The binder covers a largely helical face of a barstar (barnase inhibitor) domain-containing protein from Eikenella. This surface mixes acidic side chains with hydrophobic patches and a few arginines, and extends onto a neighbouring strand.

Target sequence: MSRFIRQTLIRPDTLAISVDLSRIKTPHSLMQRMQEAFELPAYFSGGLDSLNDCMRDLGWLPQREIHIAFCGLADLKQRRPKLFADIADCLELYRNYWHGNPQEHKIVRISIAD

The binder is a 126-residue nanobody (VHH) with the starting sequence: EVQLVESGGGVVQPGGSLRLSCAASGFTFSDYIMHWVRQAPGKGPEWVSSIARAGDITIYADSVKGRFTISRDNSKNTLYLQMNSLRPEDTALYYCARTKYKLFGIDPGPDLFDYSSQGTLVTVSS

Modelled complex:
Amino acid sequence: MSRFIRQTLIRPDTLAISVDLSRIKTPHSLMQRMQEAFELPAYFSGGLDSLNDCMRDLGWLPQREIHIAFCGLADLKQRRPKLFADIADCLELYRNYWHGNPQEHKIVRISIAD
Amino acid sequence: EVQLVESGGGVVQPGGSLRLSCAASGFTFSDYIMHWVRQAPGKGPEWVSSIARAGDITIYADSVKGRFTISRDNSKNTLYLQMNSLRPEDTALYYCARTKYKLFGIDPGPDLFDYSSQGTLVTVSS
């Protein structure tokens, strides 16, 4: 597991995932970090549309409750402002999706720090 | 003052199409993620779709994916929902809404939207 990623099983049914988005130089590197952090399945193509489908699913993670924290966005904004704008919108959309679509079998909570 | 005014509702046959519009004023429209929400008779609100600030990223409820298309024209301060292959279960009051929270911060909690329109009725006759 990369030093930018931490997965912690805080209870048998609760997984915490921290993703540091600092030091990303390319869109490909961003997708690799997301793939590693969330263990994205074989149908992930490496593109934004595929990422969006995966992040609305998370069904391959067996825990009922997933707590996700993203950080390092200030560094990404400085390094790659266009890539930052795209991923920042994606992250906010994922947070809104899981909040606006509560599911009995899966709870996903997302926090975003600079 | 923030205003969201929707239009385009009506009565259509199953399999038909409608296009909803939501005109925004009183704020910088292009700075906000926008949403469509619907409320069927006797039920609670159901999120339908959301669109990123630039309009390039969209997400949909599973019940409408492949049939509905959200879009926006930031030069006209207008949000759209193209609804195709309509079904009787799509019958609802449809309204547009604006995201309450900025990017940075924790999970938004129960108050996702700070402003919403009054709604336009879509009836799919069966």
């Amino acid at each position: 597991m990369s030093r930018f990623i931490r997965q912690t099983l805080i209870r048998p049914d609760t997984l915490a995932i921290s993703v540091d988005l600092s030091r990303i130089k390319t869109p490909h590197s961003l997708m690799q970090r997301m793939q590693e952090a969330f263990e994205l399945p074989a149908y992930f193509s490496g593109g934004l549309d595929s990422l969006n489908d995966c992040m609305r699913d998370l069904g391959w993670l067996p825990q009922r409750e997933i707590h996700i924290a993203f950080c390092g966005l200030a560094d990404l904004k400085q390094r790659r402002p266009k890539l930052f704008a795209d991923i920042a919108d994606c992250l906010e959309l994922y947070r809104n999706y899981w909040h606006g679509n509560p599911q009995e079998h899966k709870i996903v909570r997302i926090s975003i720090a600079d | 003052e923030v205003q969201l005014v929707e239009s385009g509702g009506g009565v259509v046959q199953p399999g038909g199409s409608l296009r909803l519009s939501c005109a925004a004023s009183g704020f910088t429209f292009s700075d906000y993620i926008m949403h469509w929400v619907r409320q069927a008779p006797g039920k609670g609100p159901e999120w339908v779709s959301s669109i990123a600030r630039a309009g390039d990223i969209t997400i949909y409820a599973d019940s409408v994916k492949g049939r509905f298309t959200i879009s926006r024209d930031n030069s006209k301060n207008t949000l759209y929902l193209q609804m195709n292959s309509l079904r009787p279960e799509d019958t609802a009051l449809y309204y547009c809404a604006r995201t309450k929270y900025k990017l940075f911060g924790i999970d938004p909690g129960p108050d996702l939207f700070d402003y919403s329109s009054q709604g336009t009725l879509v009836t799919v006759s069966s």

Residues are numbered sequentially along each chain, not by an antibody scheme. All structures and binding outcomes are computed predictions, with no experimental measurements behind them. Each trial mutates the working design, meaning the best variant so far, and is compared with it.

Trial 1 tests D56R, where binder Asp56 lies close to the like-charged target Asp86 and Asp89. Introducing the mutation greatly raises the predicted affinity, and it enters the working design. Binder Arg56 forms a salt bridge with target Asp86. Replacing repulsion with attraction probably outweighs the loss of the salt bridges from binder Arg53 to target Asp89 and Glu92.

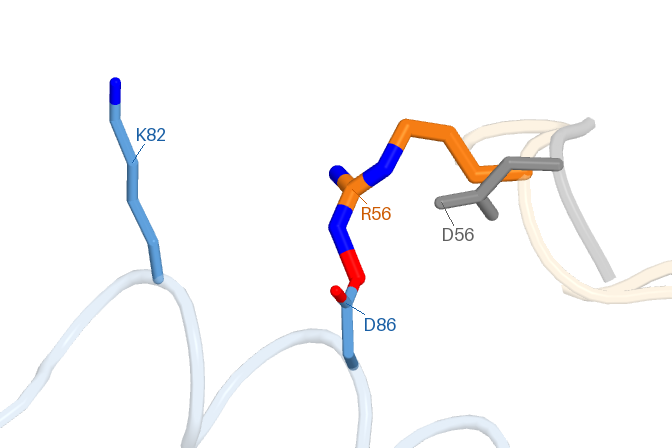
D56R beside target Lys82 and Asp86, with the old side chain gray, the new one orange and target residues blue. Throughout, dashed lines are the polar contacts of just the one model drawn; the text counts only contacts that most of the models share.

Trial 2, Y101F, removes the hydroxyl from binder Tyr101, which rests against target Glu92. With this mutation in place, the target is predicted to be engaged less well than by the working design. Phe101 has no steady target contact, although that loss alone need not explain the decline.

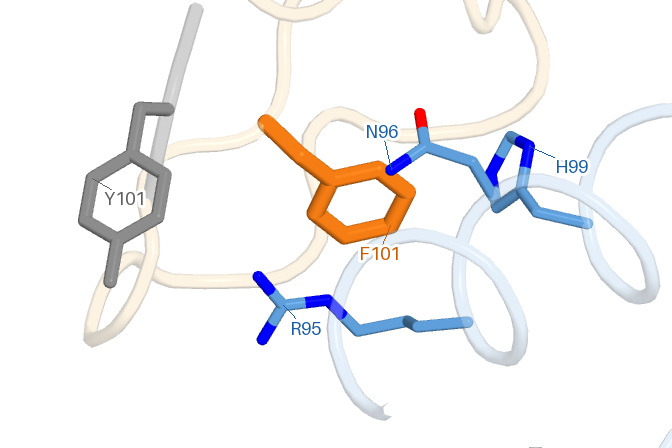
Y101F near target Arg95, Asn96 and His99, with the old binder superimposed on the new pose.

Trial 3, A52V, enlarges binder Ala52, which sits against target Asp89 and Leu93. Taken alone, the variant is expected to bind far less tightly than the working design. Val52 keeps both partners, while the salt bridge from binder Asp62 to target Arg56 disappears. A branched side chain may fit awkwardly here, but the local contacts do not explain so large a penalty.

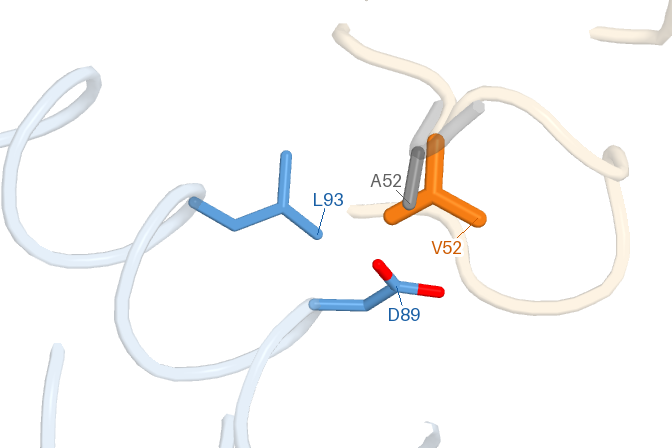
A52V with target Asp89 and Leu93.

Trial 4 combines A52Y, at the same site, with G109T, where the backbone of binder Gly109 hydrogen-bonds to target His99. Introducing the pair lowers the predicted affinity. Tyr52 additionally reaches target Glu92 and hydrogen-bonds to Asn96, but Thr109 has no lasting contact, and binder Trp47 leaves target Tyr97 and Asn101. The binder may be reseated, and either mutation could be responsible.

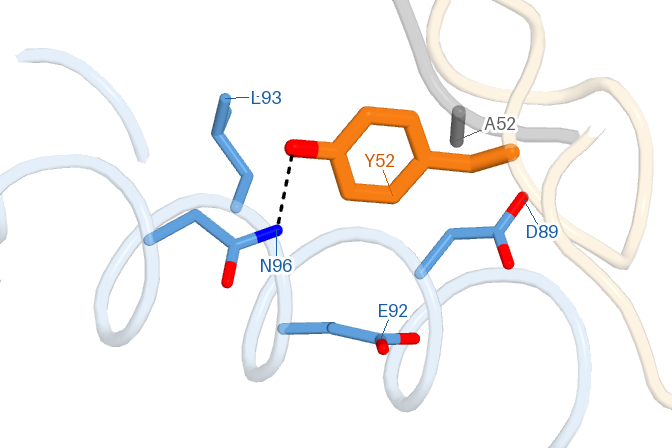
A52Y with target Asp89, Glu92, Leu93 and Asn96.

Trial 5, L112T, replaces a binder leucine lying against target Asn96 and His99. With it in place, modelled binding is about as good as that of the working design, which is retained. Thr112 keeps the Asn96 contact and exchanges His99 for target Gly100, hydrogen-bonding to its backbone. The new bond may offset the lost packing.

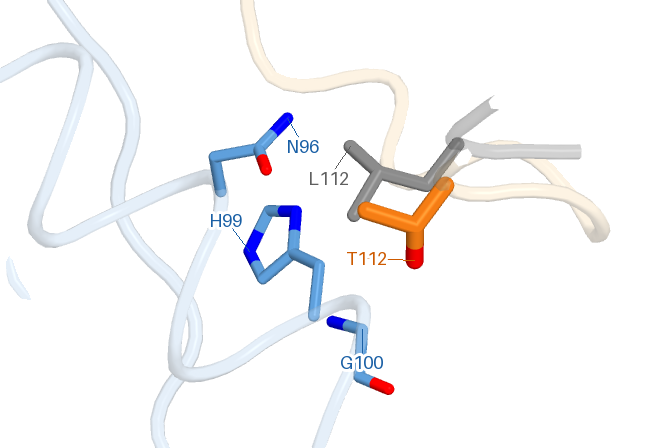
L112T with target Asn96, His99 and Gly100.

Trial 6 pairs Y101F with L103P. Binder Tyr101 touches target Glu92, while binder Leu103 nestles among target Phe84, Ala88 and Ile112 and makes a backbone hydrogen bond to Arg95. This variant is expected to bind less tightly than the working design. Phe101 again lacks a steady partner, and Pro103 only grazes Arg95. Lost hydrophobic packing plausibly contributes, but Y101F is already unfavorable by itself.

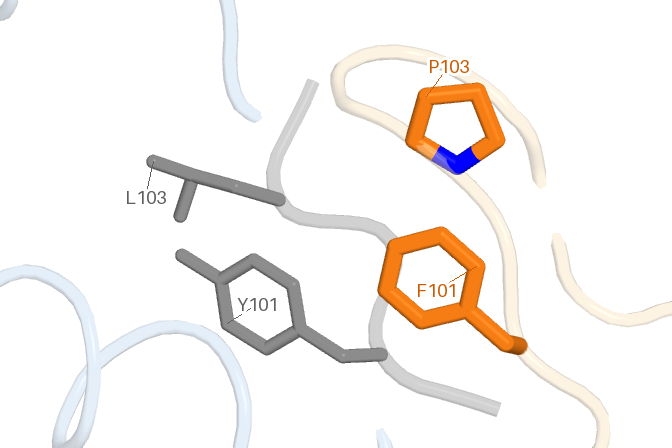
L103P and Y101F, with the old binder superimposed on the new pose and no target residue close enough to draw.

Trial 7 combines A54S and I57N. Binder Ala54 only brushes target Asp89, whereas binder Ile57 contacts target Asp86, Asp89, Cys90 and Leu93. Introducing both raises the predicted affinity, and both are carried forward. Ser54 hydrogen-bonds to Asp89, and Asn57 lies against target Leu48 and Leu93 while hydrogen-bonding to Asn52. Small polar groups appear to suit this partly polar surface, though their contributions cannot be separated.

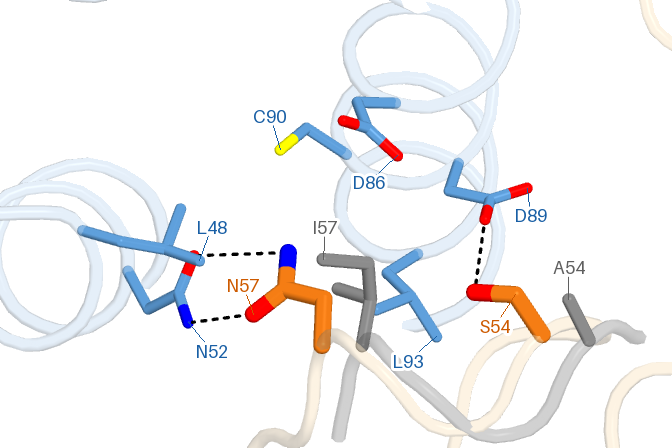
I57N and A54S with target Leu48, Asn52, Asp86, Asp89, Cys90 and Leu93.

Trial 8 joins A52V with L103F, altering the binder alanine against target Asp89 and Leu93 and the binder leucine against target Phe84, Ala88 and Ile112. With both in place, the target is predicted to be engaged far less well. Phe103 adds contacts with target Leu73 and Glu92, and Val52 keeps its partners, but binder Ser54 loses its bond to Asp89. Given trial 3, valine could account for the decline, leaving the effect of phenylalanine unresolved.

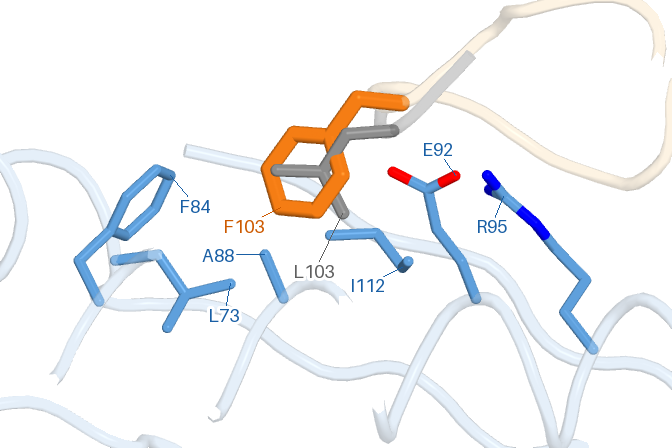
L103F with target Leu73, Phe84, Ala88, Glu92, Arg95 and Ile112.

Trial 9, N57Y, replaces the binder asparagine that touches target Leu48 and Leu93 and bonds to Asn52. Taken alone, it is expected to weaken binding greatly. Tyr57 hydrogen-bonds to target Asp86 instead, binder Thr58 and Ile59 lose their contacts with Asn52, and binder Lys65 loses its salt bridge to target Asp49. The bulky ring probably displaces this stretch of the binder.

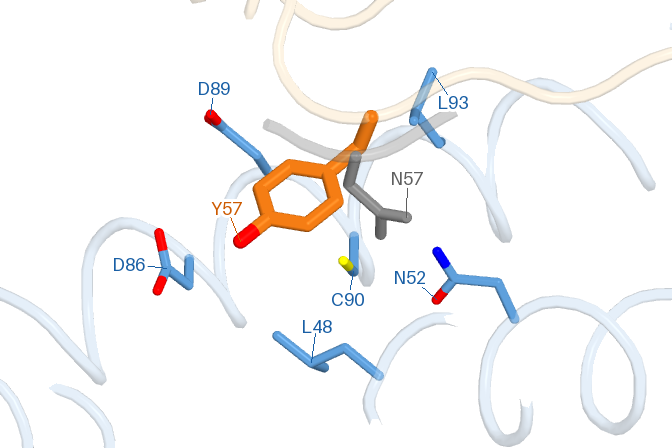
N57Y with target Leu48, Asn52, Asp86, Asp89, Cys90 and Leu93.

Trial 10 combines S50Y and I59D. Binder Ser50 scarcely reaches target Leu93, while binder Ile59 rests on target Asn52, Arg56 and Leu93. Introducing the pair sharply lowers the predicted affinity. The complex cannot be modelled reliably, so crowding by tyrosine and the cost of a charge beside Leu93 remain conjectures.

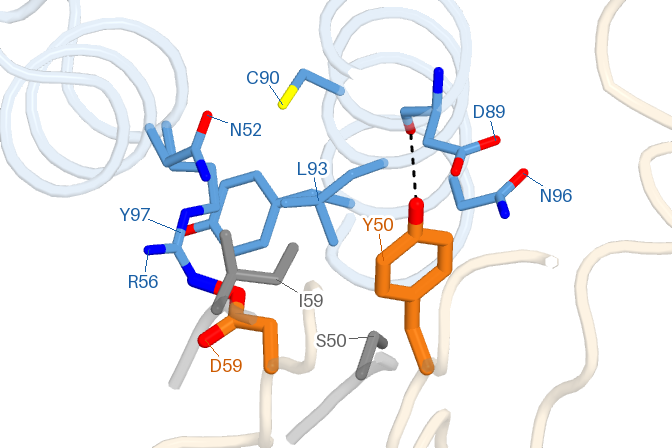
I59D and S50Y with target Asn52, Arg56, Asp89, Cys90, Leu93, Asn96 and Tyr97.

Trial 11, Y101N, returns to the binder tyrosine against target Glu92. With asparagine in place, predicted binding roughly matches that of the working design, which keeps tyrosine. Binder Asn101 makes no persistent target contact. Phenylalanine makes none either, so contacts do not explain why the two fare differently.

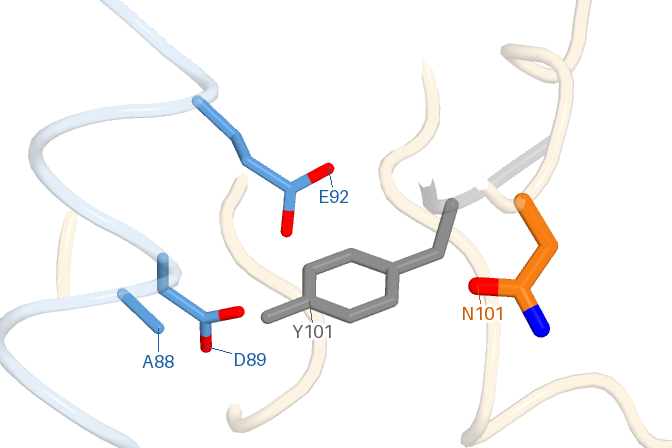
Y101N with target Ala88, Asp89 and Glu92.

Trial 12, F104I, changes a binder phenylalanine that contacts target Leu73, Ile112, Ala113 and Asp114. The variant is expected to bind about as tightly as the working design and is not adopted. Ile104 retains only Ile112 and Ala113, suggesting that the ring's wider reach adds little.

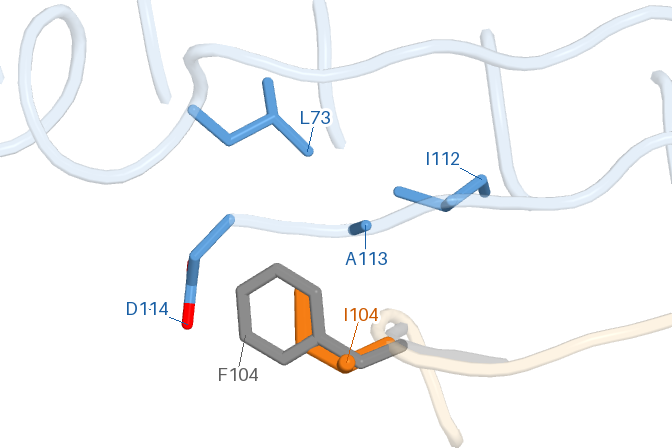
F104I with target Leu73, Ile112, Ala113 and Asp114.

Trial 13 combines T58A and K102G. Both binder residues hydrogen-bond through their backbones, Thr58 to target Asn52 and Lys102 to target Glu92 and Arg95. Introducing the pair raises the predicted affinity, and both join the working design. The bonds to Asn52 and Arg95 persist, binder Arg56 gains a salt bridge to target Asp89, and binder His35 meets target Asn96, although binder Phe104 loses some packing. Trimming side chains may let the loops settle better, but neither mutation can be credited alone.

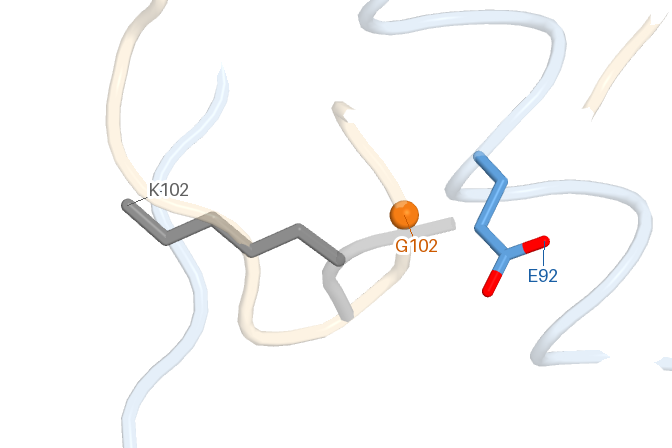
K102G with target Glu92.

Trial 14 pairs S54K with I59Q. Binder Ser54 hydrogen-bonds to target Asp89, and binder Ile59 lies against target Asn52, Arg56, Leu93 and Tyr97. With both mutations in place, modelled binding is far weaker. Lys54 hardly contacts Asp89 despite its opposite charge. Gln59 keeps Leu93 and bonds to target Arg56 but leaves Asn52 and Tyr97. Losing the serine bond and the isoleucine packing may both matter.

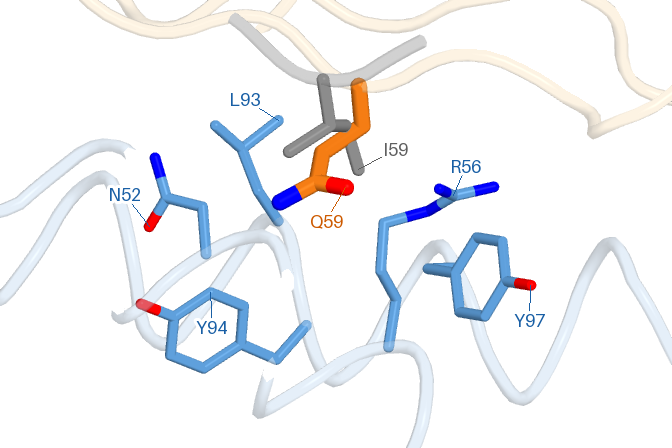
I59Q with target Asn52, Arg56, Leu93, Tyr94 and Tyr97.

Trial 15 combines N57G and F104I. Binder Asn57 engages target Leu48, Asn52 and Leu93, and binder Phe104 now rests only on target Ile112. This variant is expected to bind far less tightly than the working design. Both new residues make only glancing contact, and the hydrogen bond from position 57 to Asn52 is gone. Since F104I changes little in trial 12, removal of the asparagine is the likelier cause.

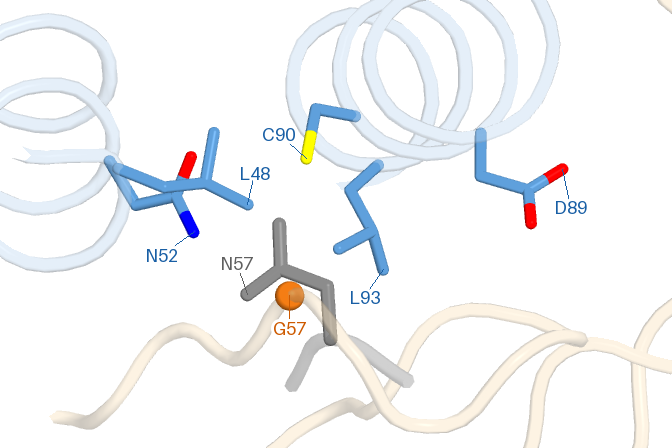
N57G with target Leu48, Asn52, Asp89, Cys90 and Leu93.

Trial 16, G102M, adds a side chain to binder Gly102, whose backbone bonds to target Arg95. Introducing it lowers the predicted affinity. Met102 preserves that bond, but binder His35 leaves target Asn96 and binder Arg53 loses a salt bridge to target Glu92. Glycine may permit a loop conformation that a long side chain disfavors.

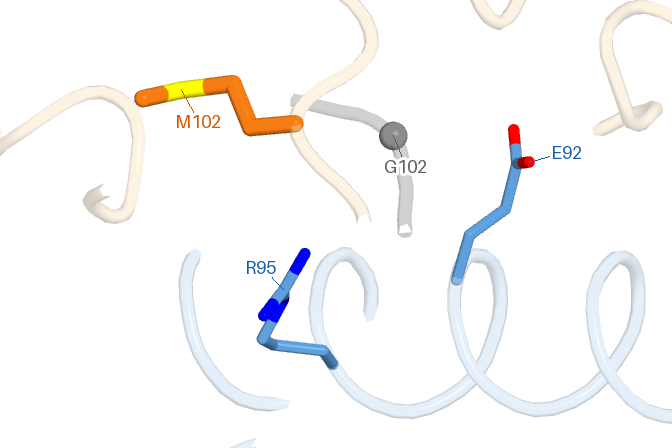
G102M with target Glu92 and Arg95.

The best design overall is that of trial 13, carrying A54S, D56R, I57N, T58A and K102G. Its interface is modelled with confidence, and it is predicted to bind far better than the starting design.

Final sequence: EVQLVESGGGVVQPGGSLRLSCAASGFTFSDYIMHWVRQAPGKGPEWVSSIARSGRNAIYADSVKGRFTISRDNSKNTLYLQMNSLRPEDTALYYCARTKYGLFGIDPGPDLFDYSSQGTLVTVSS

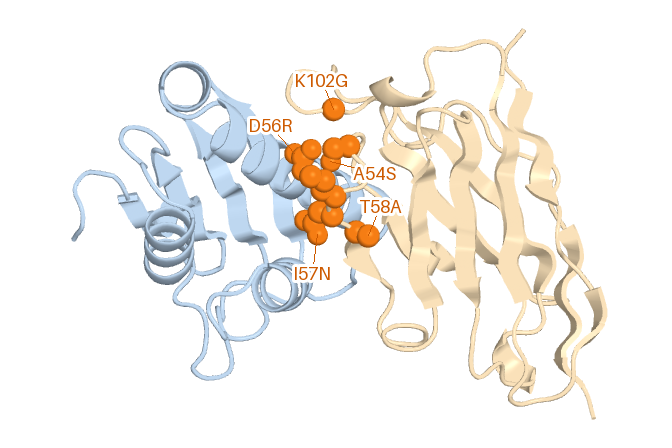
The final complex, with the target pale blue, the binder pale orange and side chains that differ from the start as orange spheres.

The predictions favor a binder that meets target Asp86 and Asp89 with arginine at position 56 and a small hydrogen-bond donor at 54. Nearby, they favor asparagine at binder position 57 to bond with target Asn52, and alanine at 52 and isoleucine at 59 against target Leu93. Binder Leu103 covers the hydrophobic patch around target Phe84, Ala88 and Ile112, while binder positions 58 and 102 bond through the backbone and are well served by alanine and glycine. The preferences at 54, 58, 59 and 103 rest only on paired mutations. The binder tolerates asparagine at 101, isoleucine at 104 and threonine at 112. The predictions disfavor an acid at 56, valine at 52, tyrosine or probably glycine at 57, phenylalanine at 101 and methionine at 102, and they suggest caution with polar residues at 59 and proline at 103.